# Design review: a nanobody against a sugar fermentation stimulation protein domain

Target, a sugar fermentation stimulation protein C-terminal domain-containing protein from Bacteroidota: MVDIFAENDSEKCFIEVKNVTMKDGRYARFPDAVTTRGKKHLKTLMEVKKLGMRAVMLYVVQRMDVEIFVPARDIDLEYSKTLVEAYNMGVEIIPVQASVSPESIIISHKMPYKLNI

Starting nanobody, numbered sequentially along the chain: QVQLVESGGGSVQAGGSLRLSCAASGSFFIILAMGWYRQAPGKQRELVAAITSDGDTNYADFVKGRFTISRDNAKNTVYLQMNSLKPEDTAVYYCKAVTILEALGLEKGGYWGQGTQVTVSS

A model of the two together, with the target as the first chain:
């Protein structure tokens, strides 16, 4: 788990990173246990957003046999509520996978997500 | 930022084997995928093999089971074991890495190595 500050000519961005390994059918899910540290990181992202920077919760999905990211509400309701709060404040939620397409290029791509499941 | 260093290229007779390595270094990066491309003179660069951070692999059709890609996540290193080499495999082999920066729109094109020559003589 790593926090990252990144910058280019146009913007500054604070990024929290979580590895996602849990599968439930076609869903990728996080967390796999109650995570007070993860909730604290979401609150940090919200403080960053209040300071006017881009803030990102990046979920690196470590598997290709899933289609949609959802928070594991049944495992950690407080994390899931805090994630919704962060979203409503403008924190970006970005689940990503890397894949190779039939057109032969290594690509990273964003996954869709749902917050109310 | 991220630097990729290829090694293991060289000259070999047809039917021989080579093992390429590509080590990634740099600060503040998460690598999502790594792979190998090749380019023969006058031809377009083409994908050879790729591996994601979770171990999923893809191979070009011309590989036909002769090459194996693997990775050591602890060292941010990817390997290409090339067996049963043919003169048609002669090319410069390039390592590529895709990081979270590309996914966030903070960088484009990924990171490329400088290339390592593979020459297969008949």
């Amino acid at each position: 788990m790593v926090d990252i500050f990144a910058e280019n000519d146009s913007e500054k961005c604070f990024i929290e990173v979580k590895n996602v390994t849990m599968k439930d059918g076609r869903y990728a899910r996080f967390p796999d246990a109650v995570t007070t540290r993860g909730k604290k990181h979401l609150k940090t992202l919200m403080e960053v957003k209040k300071l006017g920077m881009r803030a990102v919760m990046l979920y690196v999905v470590q598997r290709m046999d899933v289609e949609i990211f959802v928070p594991a509400r049944d495992i950690d309701l407080e994390y899931s509520k805090t994630l919704v709060e962060a979203y409503n404040m403008g924190v970006e939620i970005i689940p990503v996978q890397a894949s190779v397409s039939p057109e032969s290029i290594i690509i990273s791509h964003k996954m869709p997500y749902k917050l109310n499941i | 930022q991220v630097q990729l260093v290829e090694s293991g290229g060289g000259s070999v007779q047809a039917g021989g084997s080579l093992r390429l390595s590509c080590a990634a270094s740099g600060s503040f990066f998460i690598i999502l995928a790594m792979g190998w491309y090749r380019q023969a003179p006058g031809k377009q660069r083409e994908l050879v093999a790729a591996i994601t951070s979770d171990g999923d692999t893809n191979y070009a059709d011309f590989v036909k089971g002769r090459f194996t890609i693997s990775r050591d996540n602890a060292k941010n290193t990817v390997y290409l074991q090339m067996n049963s080499l043919k003169p048609e495999d002669t090319a410069v082999y390039y390592c590529k890495a895709v990081t979270i920066l590309e996914a966030l729109g903070l960088e484009k094109g990924g990171y490329w190595g400088q290339g390592t020559q593979v020459t297969v003589s008949s």

All structures here were computed rather than measured, so every effect on binding is a prediction.

## D56N/A103V

D56N/A103V improved predicted binding. In the binder's CDR3, A103 had only grazed the target, whereas the larger valine packed against target V96 and K110. In CDR2, N56 kept little of the aspartate's contact with target M64, and framework L47 lost target S104. The added nonpolar packing was a plausible source of the gain, though neither substitution was tested alone. This variant became the current lead.

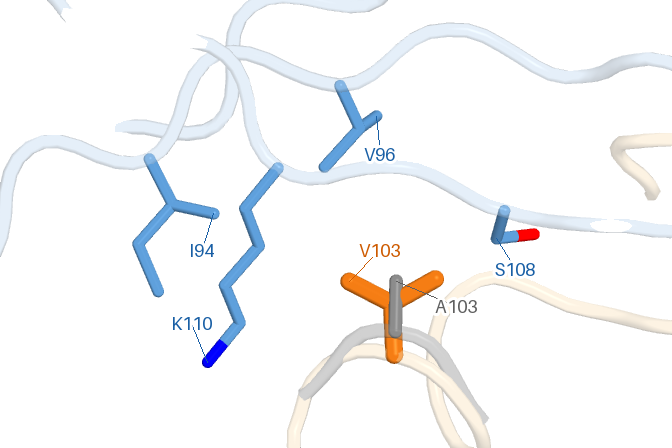
A103V beside target V96 and K110, with the old side chain gray, the new one orange and target residues blue. Each close-up shows one of several predicted models, with close polar atoms joined by dashes; the description keeps to bonds found in a majority of the models.

## I30G/L104S

With I30G/L104S, the modeled complex seemed far more loosely bound, and the pair was dropped. Binder I30 in CDR1 had rested on target V17. L104 in CDR3 had packed against target I15 and V56 while its backbone hydrogen-bonded to R54. The variant had no reliable pose, probably because glycine and serine could not cover these hydrophobic strand residues.

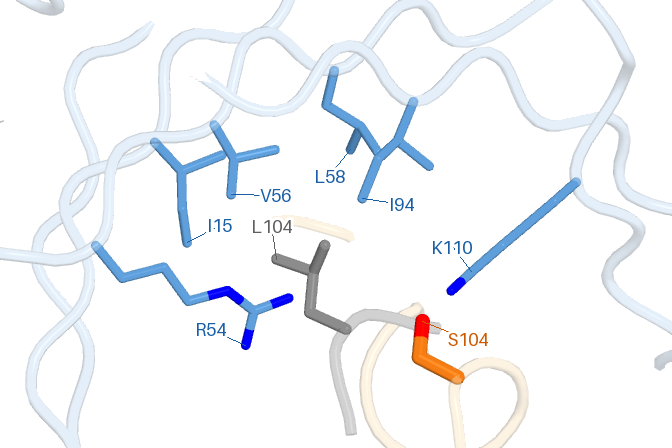
L104S laid onto the earlier design's pose, near target I15, R54 and V56.

## L32S/D54A

L32S/D54A underperformed the current lead in the predictions and was set aside. Binder L32 in CDR1 had contacted target V60, and D54 in CDR2 had lain against loop residue Q62. The variant could not be placed with confidence. A small polar serine would be a poor partner for valine, but the shortened side chain at 54 may also have mattered.

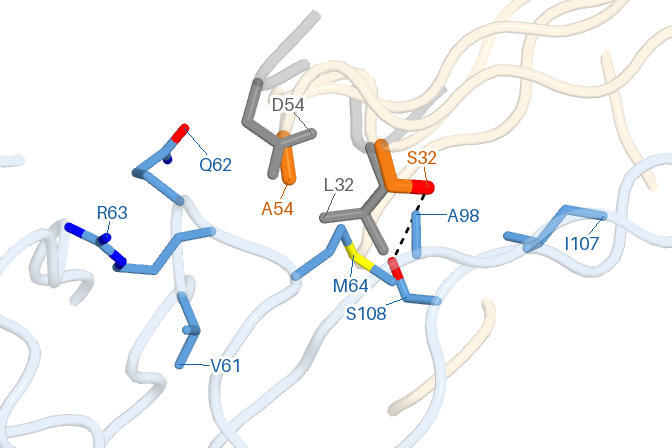
L32S/D54A near target Q62, R63, M64 and A98.

## L32I/T52A/D54S

For L32I/T52A/D54S, the binding outlook was likely neutral, so the current lead stayed. Binder I32 packed on target A98 instead of V60, A52 preserved the threonine's contacts with A98 and S99, and S54 met M64 instead of Q62. This suggested some latitude at these positions, provided perhaps that 32 remained hydrophobic.

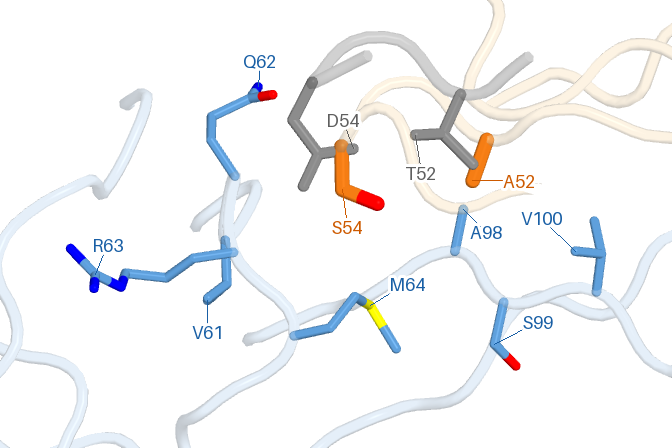
T52A/D54S near target Q62, M64, A98 and S99.

## V103A/G105L

Under V103A/G105L, the interface was predicted to become much weaker, and the variant was discarded. No dependable pose emerged. Alanine shortened the binder side chain that had reached target V96 and K110, while leucine replaced a glycine that only brushed target N8. Since the starting design had bound in the models with A103, crowding or lost CDR3 flexibility at 105 probably contributed.

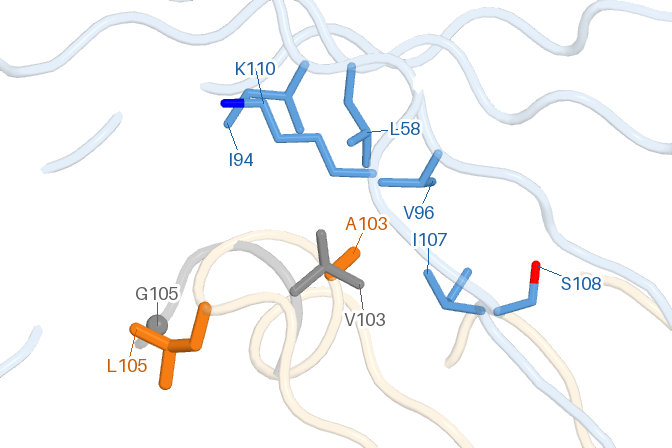
V103A/G105L near target V96, S108 and K110.

## F29G/N58S

The substitutions F29G/N58S brought a predicted improvement and gave the next lead. In the binder's CDR2, N58 had packed on target V100 and hydrogen-bonded to its backbone. The shorter S58 kept that packing, also reached S101 and moved the hydrogen bond to the S101 backbone, possibly a better fit. The gain came even though binder G29 gave up most of the phenylalanine's contact with target I4 and V103 lost K110.

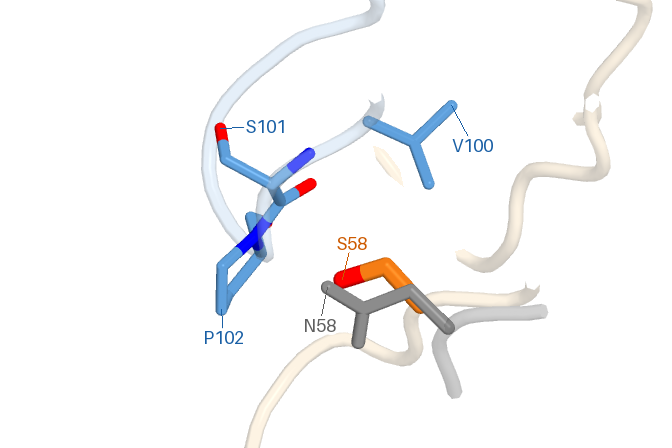
N58S beside target V100, S101 and P102.

## S53W/T57P

S53W/T57P weakened predicted binding and was not kept. Binder W53 packed against target Q62, which the serine had hardly reached, while P57 lost the threonine's faint contact with V100. A bulky ring may have suited the polar glutamine poorly, or proline may have strained the CDR2 backbone.

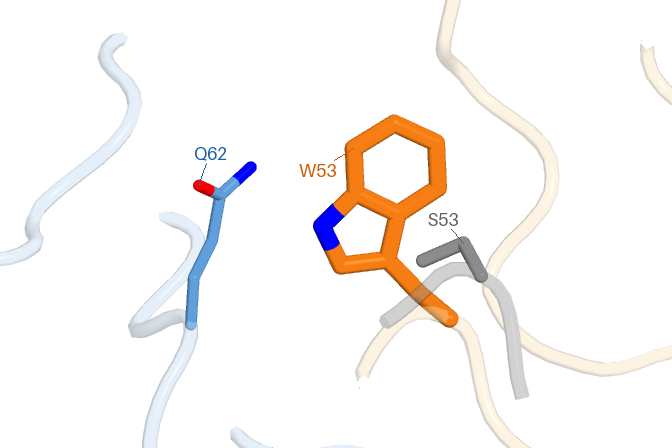
S53W beside target Q62.

## S27D/G35F/Y59E

With S27D/G35F/Y59E, the complex seemed more loosely bound in the models, leaving the current lead in place. Binder F35 packed on target I107, where the glycine had only skimmed I105. Position 27 made no lasting contact either way, and 59 remained marginal at target P102. These contacts did not explain the decline.

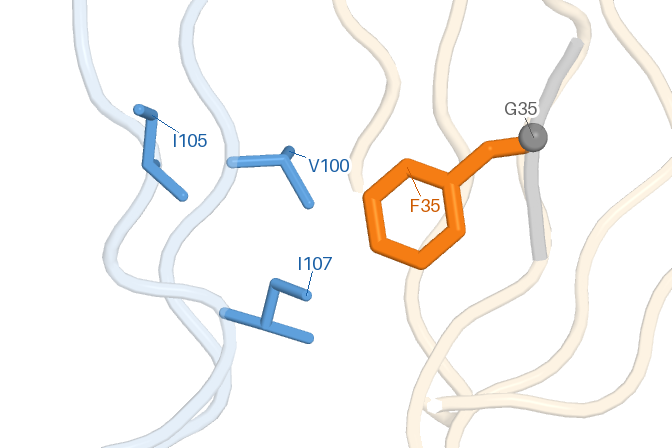
G35F near target V100, I105 and I107.

## D54T/V98W/I100G

D54T/V98W/I100G outperformed the current lead in the predictions and replaced it. Binder D54 had touched only Q62, but the neutral, branched threonine lay along target Q62, R63 and M64. In CDR3, W98 packed on target I106 where valine had met I107, and G100 largely released L58.

Elsewhere, binder S27 gained target I4, L32 gained V96 and S53 hydrogen-bonded to Q62, while L47 lost P102 and A50 lost V100. The benefit could not be assigned to one substitution from this variant.

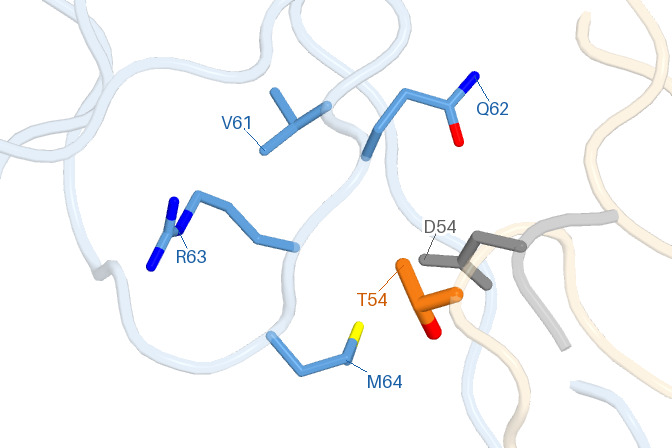
D54T beside target Q62, R63 and M64.

## S58G/L104N

The binding outlook for S58G/L104N was strongly negative, and it went no further. In the current lead, binder S58 packed on target V100 and S104 and hydrogen-bonded to the S104 backbone, while L104 lay against I15, V56 and I94. The variant found no convincing pose. Asparagine approaches leucine in size, but its polar amide probably mismatched that hydrophobic patch, and glycine also removed the hydroxyl at 58.

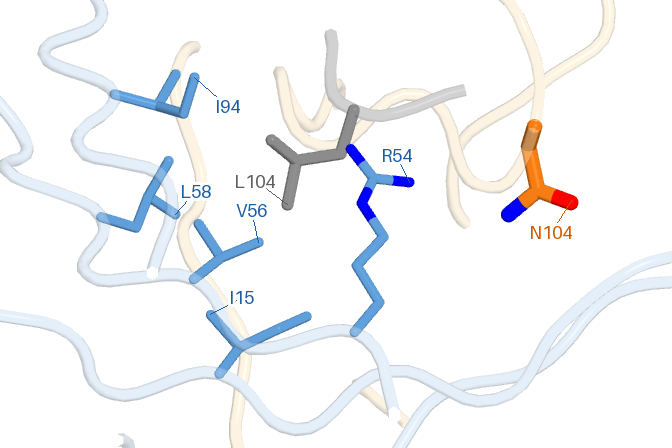
L104N laid onto the earlier design's pose, near target I15, V56 and I94.

## N56S

Under N56S, the modeled interface became stronger, and the serine was carried forward. Binder N56 had lightly touched target M64 and V100, and S56 only grazed V100. No new contact accounted for the gain, although a smaller side chain may have sat more easily at this edge of CDR2.

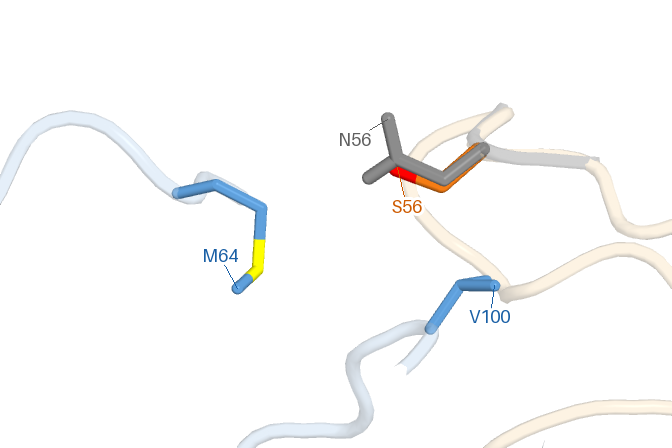
N56S near target M64 and V100.

## A33Y/L101I

The change A33Y/L101I produced a large predicted decline and was rejected. Binder A33 in CDR1 had been in slight contact with target A98 and I106, as had L101 in CDR3 with A6 and I15. The variant's pose was uncertain. Tyrosine may have overfilled the space at 33, though an effect of isoleucine on the shape of CDR3 could not be excluded.

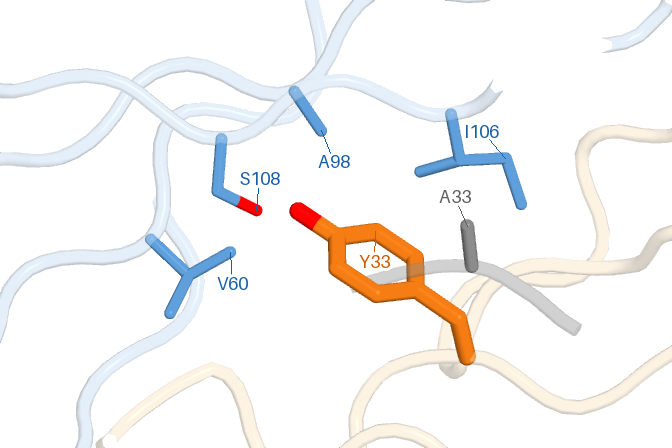
A33Y near target V60, A98 and I106.

## F28I/S53T

F28I/S53T strengthened predicted binding and became the current lead. Binder T53 retained the serine's hydrogen bond to target Q62, and neither residue at 28 made a stable target contact. The contacts therefore left the gain unexplained. Threonine's branching may have helped to hold the hydroxyl in position.

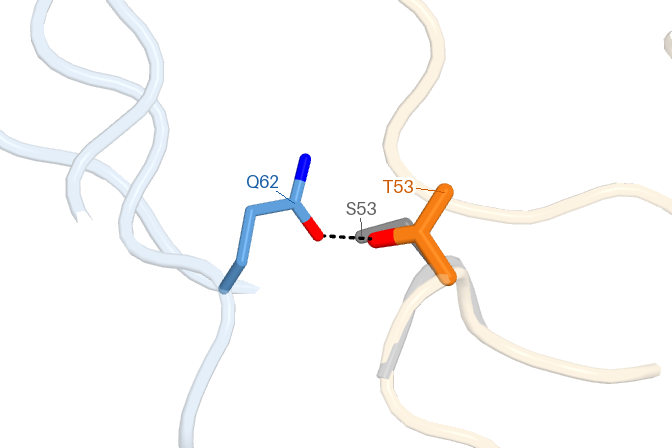
S53T beside target Q62.

## T57M/W98L/L104V

With T57M/W98L/L104V, the computed complex seemed far more loosely bound, and the current lead stood. Binder V104 kept the backbone hydrogen bond to target R54 and the contact with V56, but lost I15, L58 and I94. L98 spread across target I105, I106 and I107, while M57 remained peripheral near V100.

The pose also shifted. Binder L32, Y37 and L47 gained contacts, while S27 left target I4, and A33 and A50 left I106. The new contacts apparently could not compensate, and valine looked too short for the patch that leucine had filled.

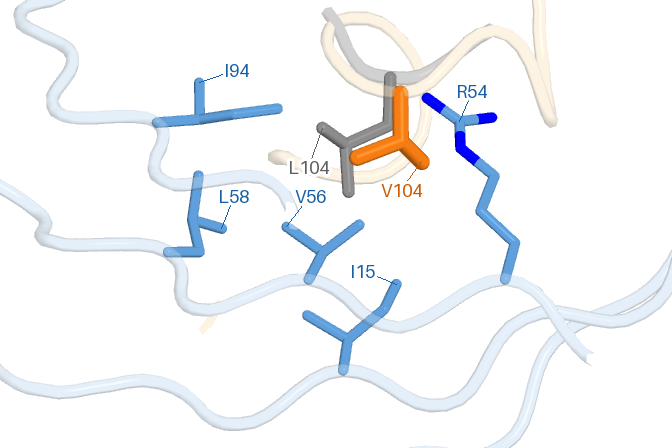
L104V near target I15, R54, V56, L58 and I94.

## T53S/G100P/V103G

T53S/G100P/V103G fell far below the current lead in the predictions and was not adopted. Binder S53 still hydrogen-bonded to target Q62, P100 packed on L58 and L32 gained S108. However, G103 lost the valine's hold on target V96, S108 and K110, and the unchanged L104 came away from I15, V56 and L58. This suggested that L104 depended on its CDR3 neighbors for placement, with glycine, proline or both disturbing the loop.

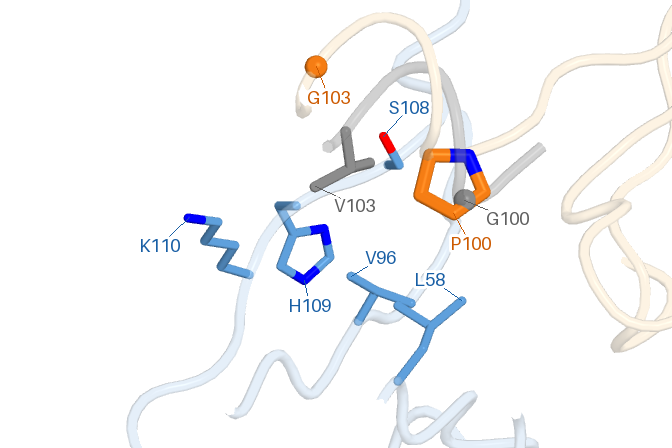
V103G/G100P near target L58, V96, S108 and K110.

## W98V

For W98V, the binding outlook was likely negative, so tryptophan stayed. Binder V98 touched target I105 and I107 instead of I106. A50 moved from target I106 to V100, L47 gained E103 and S104, and T54 lost R63 and M64. This lone substitution showed that W98 mattered in the models, perhaps because its large ring set how CDR2 met the target.

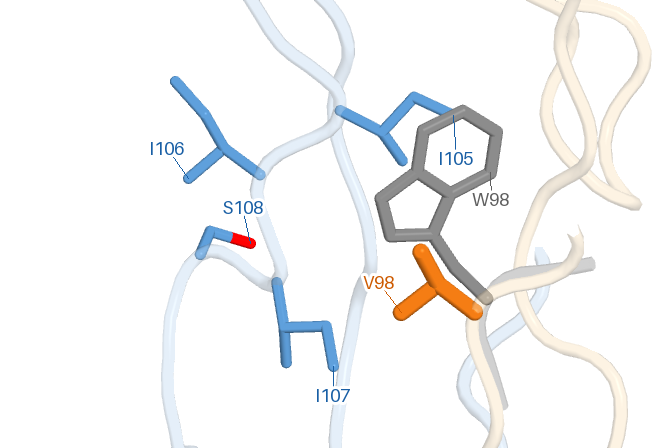
W98V near target I105, I106 and I107.

## The resulting design

The best design was the lead established by F28I/S53T. It carried F28I/F29G/S53T/D54T/D56S/N58S/V98W/I100G/A103V, had a confidently modeled interface and was predicted to bind far better than the starting nanobody.

Final sequence: QVQLVESGGGSVQAGGSLRLSCAASGSIGIILAMGWYRQAPGKQRELVAAITTTGSTSYADFVKGRFTISRDNAKNTVYLQMNSLKPEDTAVYYCKAWTGLEVLGLEKGGYWGQGTQVTVSS

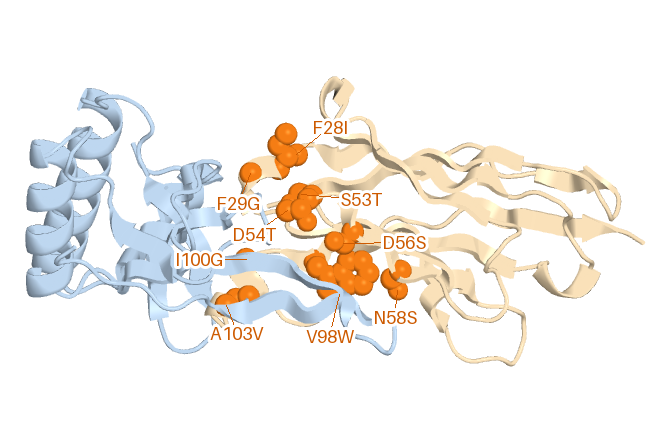
The final complex, with the target pale blue, the binder pale orange and side chains that differ from the start as orange spheres.

## What the predictions favor

The predictions favored hydrophobic side chains of the right size on the target's strands. Binder L104 covered target I15, V56, L58 and I94, with a backbone hydrogen bond to R54. Beside it, V103 met V96, S108 and K110, and L106 met A6, E11 and C13. Target I106 was best served by binder W98 together with the small A33 and A50. Binder L32 covered target V60 and V96, while S27 and I30 rested on I4.

In CDR2, the models preferred small, neutral hydroxyl side chains: T53 hydrogen-bonding to target Q62, T54 along the Q62–M64 loop, S56 at the edge, and S58 against V100 and the S104 backbone.

The predictions argued against valine at binder position 98. They also disfavored polar or shorter residues at 104, shrinking 103, serine at 32, bulk at 33, 35, 53 or 105, and proline at 57 or 100, although these were all tested alongside other substitutions. Added contact did not guarantee better predicted binding, especially when L104 lost its packing.